# Side-chain replacements in a nanobody against TusA

A single cysteine, on which the sulfurtransferase TusA carries sulfur, lies in a loop next to a helical surface of mixed hydrophobic and charged residues. A 116-residue nanobody was modelled against this site. All structures and binding effects described here were computed, not measured.

Target sequence: MNADVKVDAKGLSCPMPIVRAKKAIDALESGQVMELETTDKGSVNDFQGWVKQTNHEMLGTEEENGVYRFFVKKV

Starting nanobody: EVQLVESGGGLVQPGRSLTLSCAASGFTIDPYFVGWYRQAPGKQRELVAAILGDLLLYADSVKGRFTISRDNAKNSIYLQMNSLRPEDTALYYCAALDDAIERVYWGQGTQVTVSS

Structure prediction before any mutation:
């Protein structure tokens, strides 16, 4: 799945993955896609909760070798 | 030196209310991220409530019961906890972001125990 921006938050603890993700998606135009990569399990729940409270669209999620990847379209 | 100090925890009965406070010293709380986390014994630390940029975030389990707020004049953040449940029992931590250097500061925590 393609993304217009990649946000690398691997190795970062909460709240930094969602902070970086929020800053990145705020800089996008409607319709553009952000990819977030994180390894912090606690931040997965925080991020999903954040997206759920926005109008943005979760396009997909992937997990491989402890890396969680989220694809979110700015609405 | 930078400090975050939580207060307001205690032992309360289910259905009661508590207000947690977090006072910052050594830096001005940056409005980009401030939040409350909690950790019950044997559990992962979880986000309870946060101010993230222009958004207010709440965990699903506390929506409608908890309210985060901040008082910039007092350099403090608060968590109003209403209709407390035994599952809210945890050590509650505040966190604040110094956005200029991307550094997150944590308090030492205040215990909230909800029990009959």
């Amino acid at each position: 799945m393609n993304a217009d921006v990649k946000v690398d938050a691997k190795g970062l603890s909460c709240p930094m993955p969602i902070v970086r993700a929020k800053k990145a998606i705020d800089a996008l135009e409607s319709g553009q896609v952000m990819e977030l990569e994180t390894t912090d399990k606690g931040s997965v729940n925080d991020f999903q909760g954040w997206v759920k409270q926005t109008n943005h669209e979760m396009l997909g999620t992937e997990e491989e070798n402890g890396v969680y990847r989220f694809f979110v379209k700015k609405v | 030196e930078v400090q975050l100090v939580e207060s307001g925890g205690g032992l309360v009965q289910p259905g009661r209310s508590l207000t947690l406070s977090c006072a910052a010293s050594g830096f001005t709380i940056d409005p980009y991220f401030v939040g409350w986390y909690r950790q019950a014994p044997g559990k992962q630390r979880e986000l309870v409530a946060a101010i993230l940029g222009d958004l207010l975030l709440y965990a699903d389990s506390v929506k409608g019961r908890f309210t985060i707020s901040r008082d910039n004049a007092k350099n403090s953040i608060y968590l109003q906890m209403n209709s407390l449940r035994p599952e809210d029992t945890a050590l509650y931590y505040c966190a604040a972001l110094d956005d200029a250097i991307e550094r997150v500061y944590w308090g030492q925590g205040t215990q909230v125990t909800v029990s009959s």

Numbering runs sequentially along each chain and follows no antibody scheme. In the starting model, the binder's CDR1 loop lay over target Pro15, Val19 and Lys23. CDR2 reached target Val19, Lys22, Trp50 and Gln53, while CDR3 met the stretch from Pro15 to Lys23. The framework added contacts, including those to target Cys14 and Asp46.

## 1. Val104Ala

Val104Ala appeared to improve predicted binding to the target. In CDR3, valine had rested against target Pro15 and Met16, whereas alanine reached only Pro15. Binder Trp106 gained a hydrogen bond to the backbone of target Cys14, and binder Asp99 lost its salt bridge to target Lys23. The smaller side chain may have let the neighbouring framework settle against the cysteine loop. The replacement was carried forward.

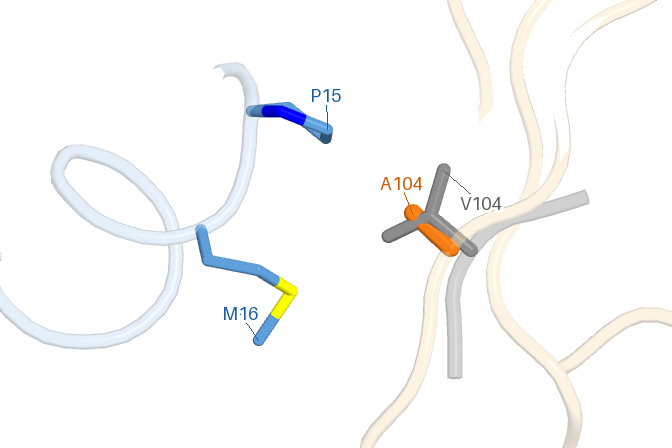
Val104Ala beside target Pro15 and Met16, with the old side chain in gray, the new one in orange and target residues in blue. Throughout, dashed lines are the polar contacts of just the one model drawn; the description keeps to bonds found in a majority of the models.

## 2. Tyr32Phe

After Tyr32Phe, the binder was predicted to bind about as well as the best design so far. With or without its hydroxyl, this CDR1 ring lay against target Val19, Lys22 and Lys23, suggesting that the ring itself supplied the contact. Tyrosine was retained.

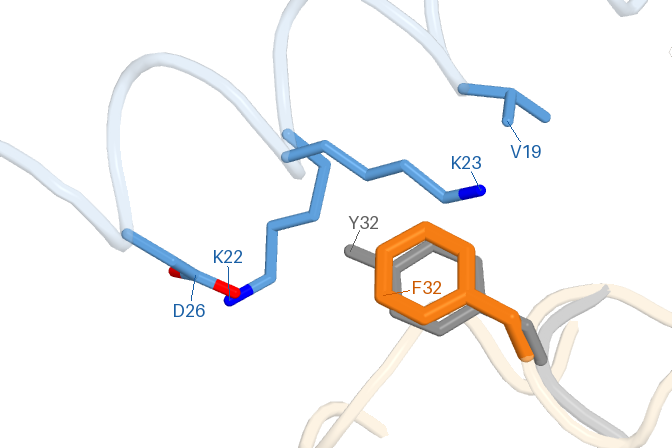
Tyr32Phe with target Val19, Lys22, Lys23 and Asp26.

## 3. Leu55Glu and Tyr58Leu

Assessed Leu55Glu with Tyr58Leu, both in CDR2. Predicted verdict: gain. Glu55 preserved leucine's packing against target Lys22 and Trp50, and added a salt bridge to the lysine and a hydrogen bond to the tryptophan. Binder position 58 kept its backbone hydrogen bond to target Gln53. Elsewhere, binder Tyr37 gained a hydrogen bond to target Asp46, and binder Leu57 lost its packing against Gln53.

A carboxylate suits a site offering both a positive charge and an indole NH, but neither replacement was tested alone, so the credit belonged to the pair. Both were carried forward.

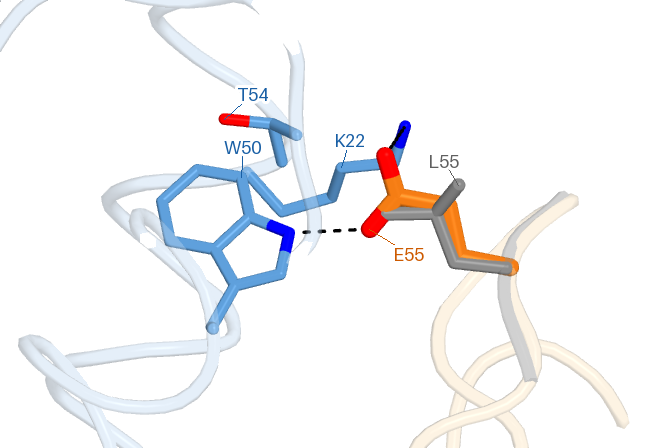
Leu55Glu with target Lys22, Trp50 and Thr54.

## 4. Phe33Leu

Note: with Phe33Leu in place, the binder was expected to bind the target far worse. Leucine still touched target Pro15 and Val19 from CDR1, as phenylalanine had. However, binder Leu52 lost contact with Val19, and binder Tyr37 lost its bond to target Asp46, although the binder's Asp99 salt bridge returned. The flat ring may have seated the surrounding interface in a way that a branched chain could not. Phe33 stayed.

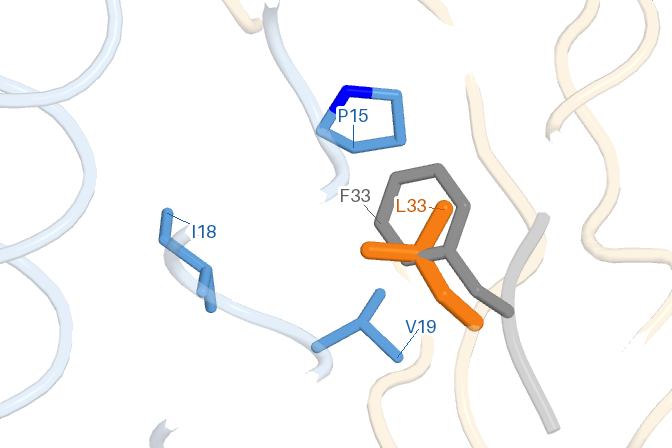
Phe33Leu with target Pro15, Ile18 and Val19.

## 5. Leu97Ser

Assessed for binding to the target, the Leu97Ser variant was predicted to roughly match the best design so far. This CDR3 leucine had covered target Met16 and Val19, while serine only grazed Met16. Binder Glu102 lost its contacts with target Met16 and Arg20, but binder Ile101 came to rest on target Val19 and Lys23, perhaps in compensation. The variant was not adopted.

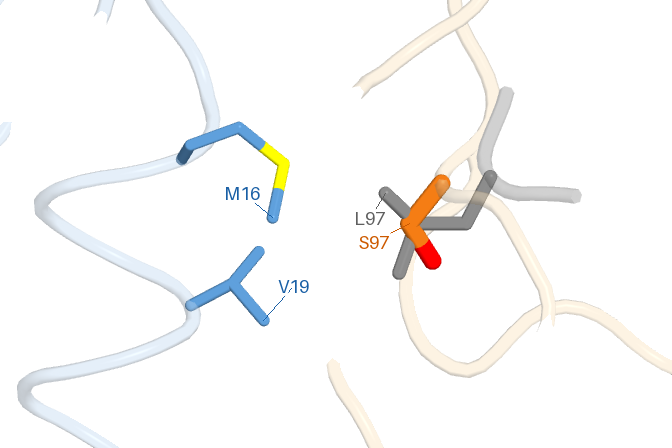
Leu97Ser with target Met16 and Val19.

## 6. Phe33Val

Phe33Val appeared to impair modelled binding severely. Valine held on to target Val19 but no longer reached Pro15, and the binder shifted. Its framework residues Tyr37 and Leu47 picked up contacts on the target's cysteine loop, while its Tyr32 came away from target Val19, Lys22 and Lys23. This again suggested that the Phe33 ring helped position the whole binder. The replacement was dropped.

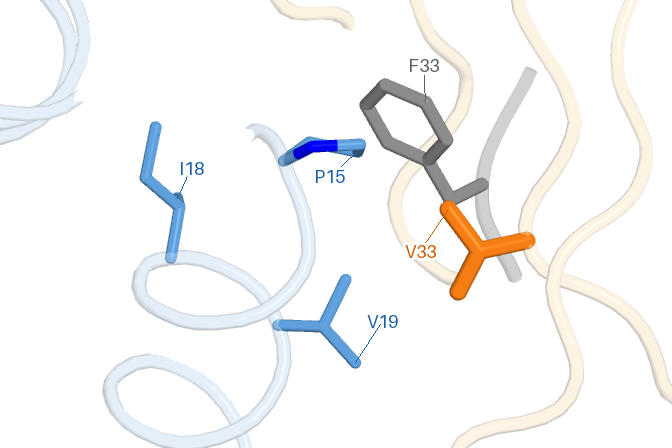
Phe33Val with target Pro15, Ile18 and Val19.

## 7. Leu57Ala

After Leu57Ala, the binder was predicted to bind more loosely. The CDR2 leucine had leaned on target Trp50, whereas alanine made only glancing contact with Trp50 and Gln53. Binder Leu97 also lost target Val19. New polar contacts, including one from binder Tyr32 to the backbone of target Lys23, apparently did not make up for reduced hydrophobic cover. Leu57 was kept.

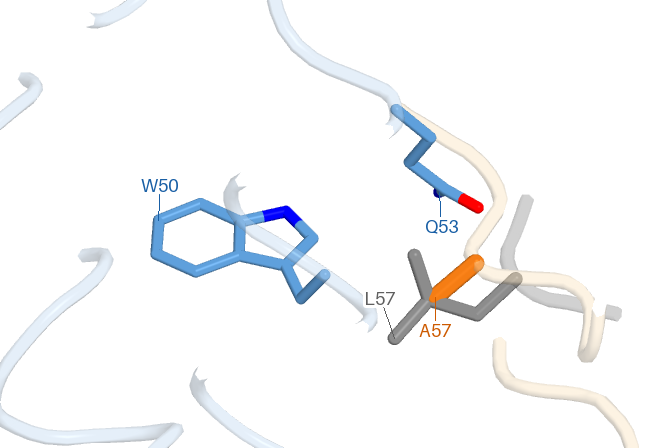
Leu57Ala with target Trp50 and Gln53.

## 8. Asp30Ile and Ala104Val

Assessed Asp30Ile with Ala104Val. Predicted verdict: neutral. Neither residue at CDR1 position 30 made a lasting target contact. The restored Val104 added target Met16 to its Pro15 contact, and binder Asp99 regained target Lys23, while binder Glu55 lost its packing against target Trp50. Undoing the first replacement thus had no clear cost here, possibly because of Ile30 or the altered CDR2. Neither change was kept.

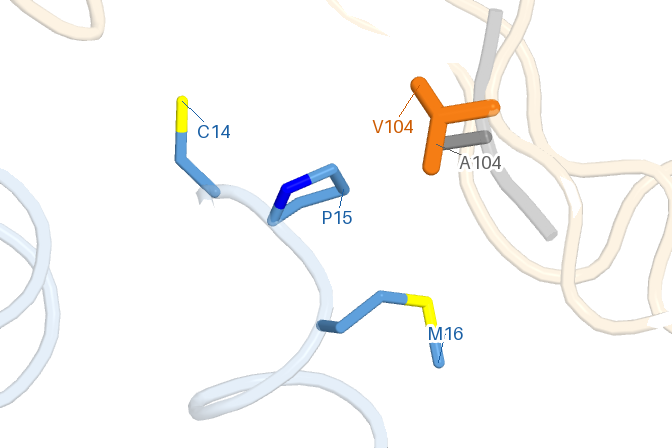
Ala104Val with target Cys14, Pro15 and Met16.

## 9. Leu52Asn

Note: with Leu52Asn in place, computed binding was worse. From CDR2, leucine had nestled among target Ile18, Val19, Lys22 and Trp50. Asparagine kept the Lys22 contact and formed a hydrogen bond to the Ile18 backbone, but gave up the remaining packing. One hydrogen bond was probably a poor return for placing an amide in such nonpolar surroundings. Leu52 remained.

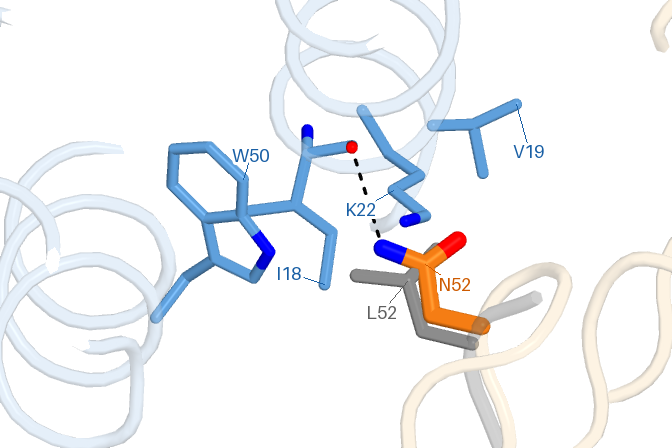
Leu52Asn with target Ile18, Val19, Lys22 and Trp50.

## 10. Tyr32Glu and Glu102Phe

The variant combining Tyr32Glu and Glu102Phe was predicted to bind less strongly than the best design so far. Glu32 kept none of tyrosine's steady contacts with target Val19, Lys22 and Lys23. In CDR3, Phe102 retained target Met16 and added Val19, but forfeited the salt bridge to target Arg20. Binder Glu55 also lost its salt bridge to Lys22. Lost ring packing, lost charge pairing or both could have been responsible. The pair was discarded.

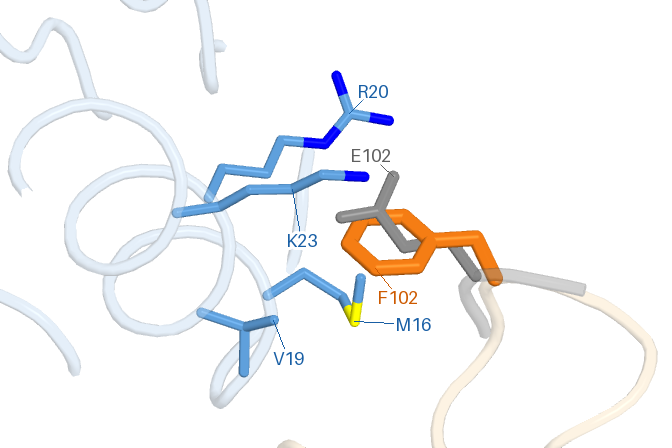
Glu102Phe with target Met16, Val19, Arg20 and Lys23.

## 11. Leu58Ile

Leu58Ile appeared to leave predicted binding essentially unchanged. The hydrogen bond to target Gln53 persisted, as would be expected of a backbone interaction that had already tolerated tyrosine and leucine. Binder Glu55 lost its packing against target Trp50 without evident penalty. Leu58 stayed in the design.

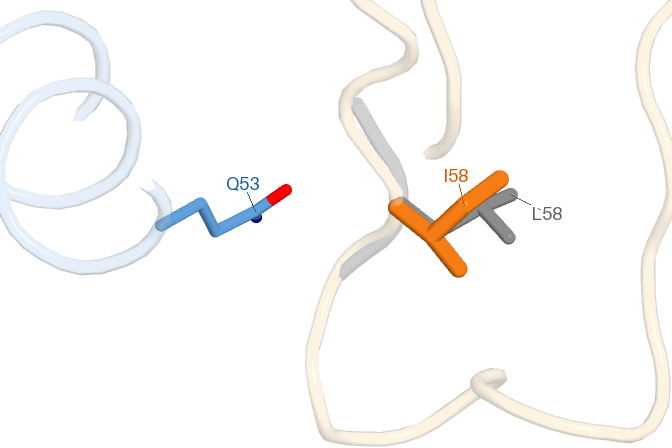
Leu58Ile with target Gln53.

## 12. Phe33Val and Glu55Phe

After Phe33Val and Glu55Phe, the binder was expected to bind far more loosely. It adopted a different pose, in which Val33 touched target Val19 but not Pro15. Phe55 lay against target Gly49, Trp50 and Gln53, without glutamate's salt bridge to Lys22 or hydrogen bond to Trp50. Because Phe33Val had been very damaging alone, the share due to Glu55Phe could not be judged. Neither was carried forward.

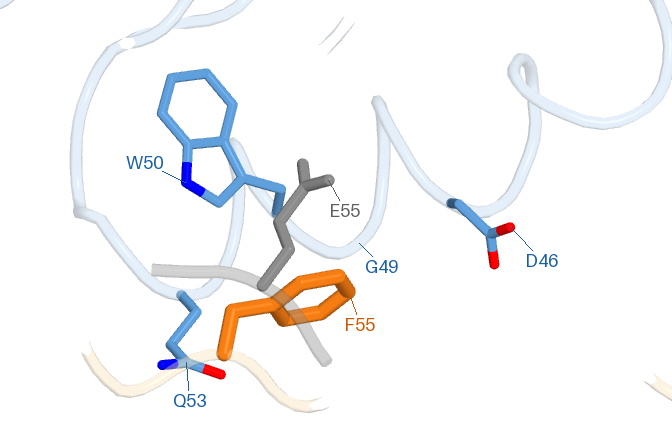
Glu55Phe with target Asp46, Gly49, Trp50 and Gln53, the old binder superimposed on the new pose.

## 13. Tyr32Gln

Assessed Tyr32Gln. Predicted verdict: neutral. Of the ring's contacts with target Val19, Lys22 and Lys23, glutamine kept only the last, and binder Tyr37 lost its bond to target Asp46. An aromatic side chain therefore seemed dispensable at position 32. The best design so far was left as it was.

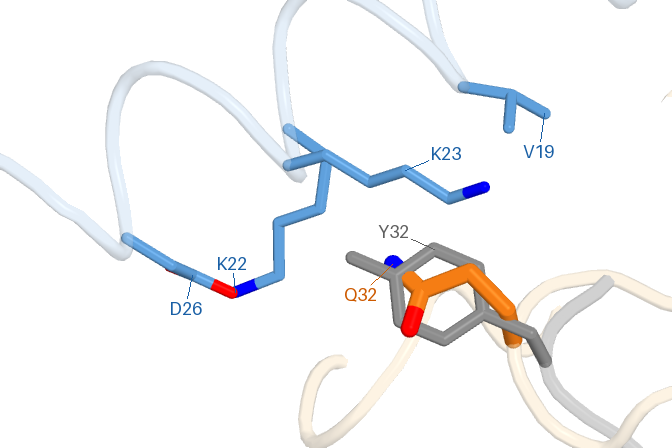
Tyr32Gln with target Val19, Lys22, Lys23 and Asp26.

## 14. Leu52Trp

Note: with Leu52Trp in place, the binder was predicted to bind far worse. Despite its size, tryptophan engaged only target Ile18 and Lys22, losing leucine's contacts with Val19 and Trp50. Binder Tyr32 also lost its hold on target Val19, Lys22 and Lys23. The indole was probably too bulky for the space and pushed CDR1 off the helix. It was not kept.

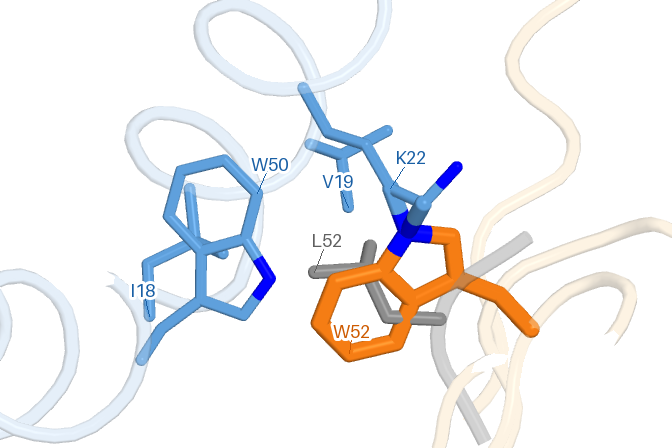
Leu52Trp with target Ile18, Val19, Lys22 and Trp50.

## 15. Tyr32Phe

Assessed now alongside Glu55 and Leu58, the Tyr32Phe variant was computed to bind more strongly than the best design so far. The ring met target Val19, Lys22 and Lys23 as before, and binder Trp106 gained packing against target Pro15. The local contacts did not explain why a replacement that was neutral in variant 2 helped here. Phe32 was carried forward.

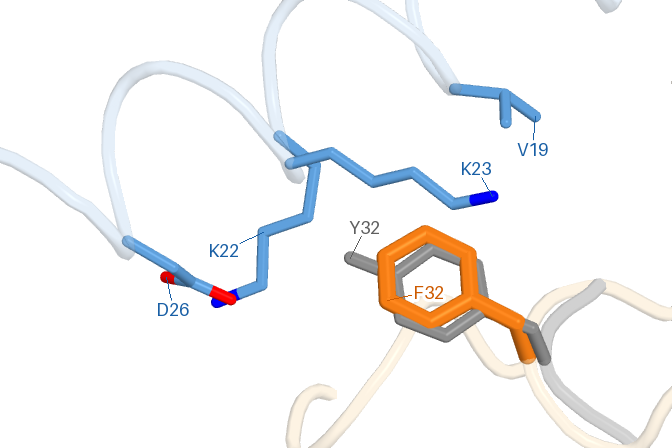
Tyr32Phe beside target Val19, Lys22, Lys23 and Asp26.

## 16. Leu52Trp

Leu52Trp, repeated on the Phe32 design, appeared to impair predicted binding greatly. This time tryptophan kept target Lys22 and Trp50 but lost Val19. Binder Phe32 separated from target Val19, Lys22 and Lys23 just as tyrosine had, supporting the inference that bulk at position 52 disturbed the adjacent loop. Leucine was retained.

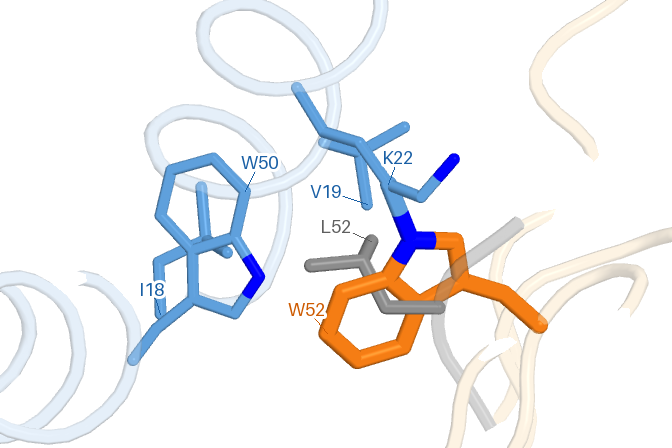
Leu52Trp beside target Ile18, Val19, Lys22 and Trp50.

## 17. Gly53Glu

After Gly53Glu, modelled binding was weaker. The CDR2 glycine had only brushed target Lys22. Glutamate brought a negative charge close to target Asp26, which binder Asp54 already approached. Binder Glu55 lost its packing against Lys22, and binder Trp106 lost its hydrogen bond to target Cys14. Charge repulsion was a plausible cause, though the loss of glycine's backbone freedom may have contributed. Gly53 stayed.

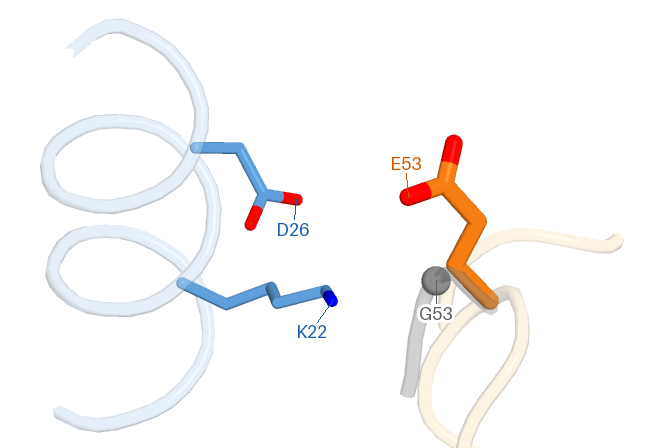
Gly53Glu with target Lys22 and Asp26.

## 18. Arg103Val

Assessed Arg103Val. Predicted verdict: neutral. Both side chains at this CDR3 position merely skimmed target Met16, which probably explained why a large change in size and charge mattered so little. The replacement was not adopted.

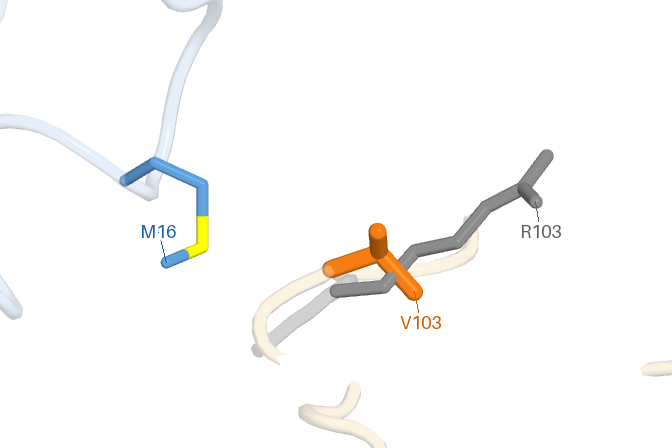
Arg103Val with target Met16.

## The final design

The best design overall was variant 15, carrying Tyr32Phe, Leu55Glu, Tyr58Leu and Val104Ala. It was predicted to bind far better than the starting nanobody, and its interface was modelled with confidence.

Final sequence: EVQLVESGGGLVQPGRSLTLSCAASGFTIDPFFVGWYRQAPGKQRELVAAILGDELLLADSVKGRFTISRDNAKNSIYLQMNSLRPEDTALYYCAALDDAIERAYWGQGTQVTVSS

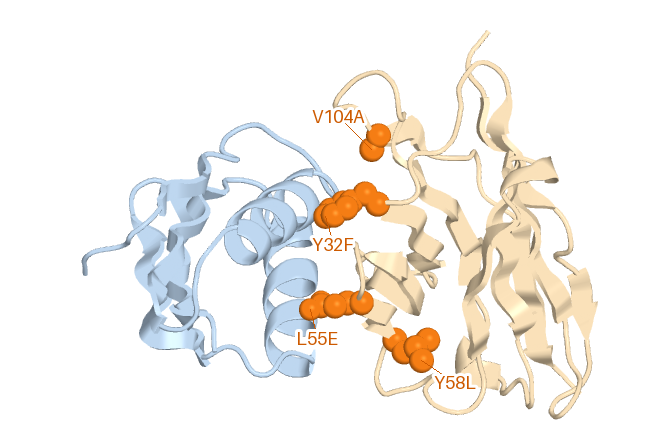
The whole final complex, with the target in pale blue, the binder in pale orange and the side chains that differ from the start as orange spheres.

## What the predictions favored against TusA

The predictions favored a closely fitted hydrophobic centre on the binder: a phenyl ring at position 33 over target Pro15 and Val19, a medium-sized leucine at 52 among target Val19, Lys22 and Trp50, and a leucine at 57 long enough to cover Trp50.

Around that centre, they favored binder Glu55, paired with target Lys22 and Trp50, although its benefit was seen only together with Leu58. Phenylalanine at binder position 32 and alanine at 104 each helped in one setting but showed no clear advantage in another. Binder position 58 bonded through its backbone, and positions 97 and 103 tolerated the replacements tried.

The binder changes to avoid, by these predictions, were smaller aliphatic residues at 33, a polar amide or bulky indole at 52, truncation at 57, and an acid at 53 near target Asp26. Giving up the ring at 32 together with the salt bridge from binder Glu102 to target Arg20 was also disfavored.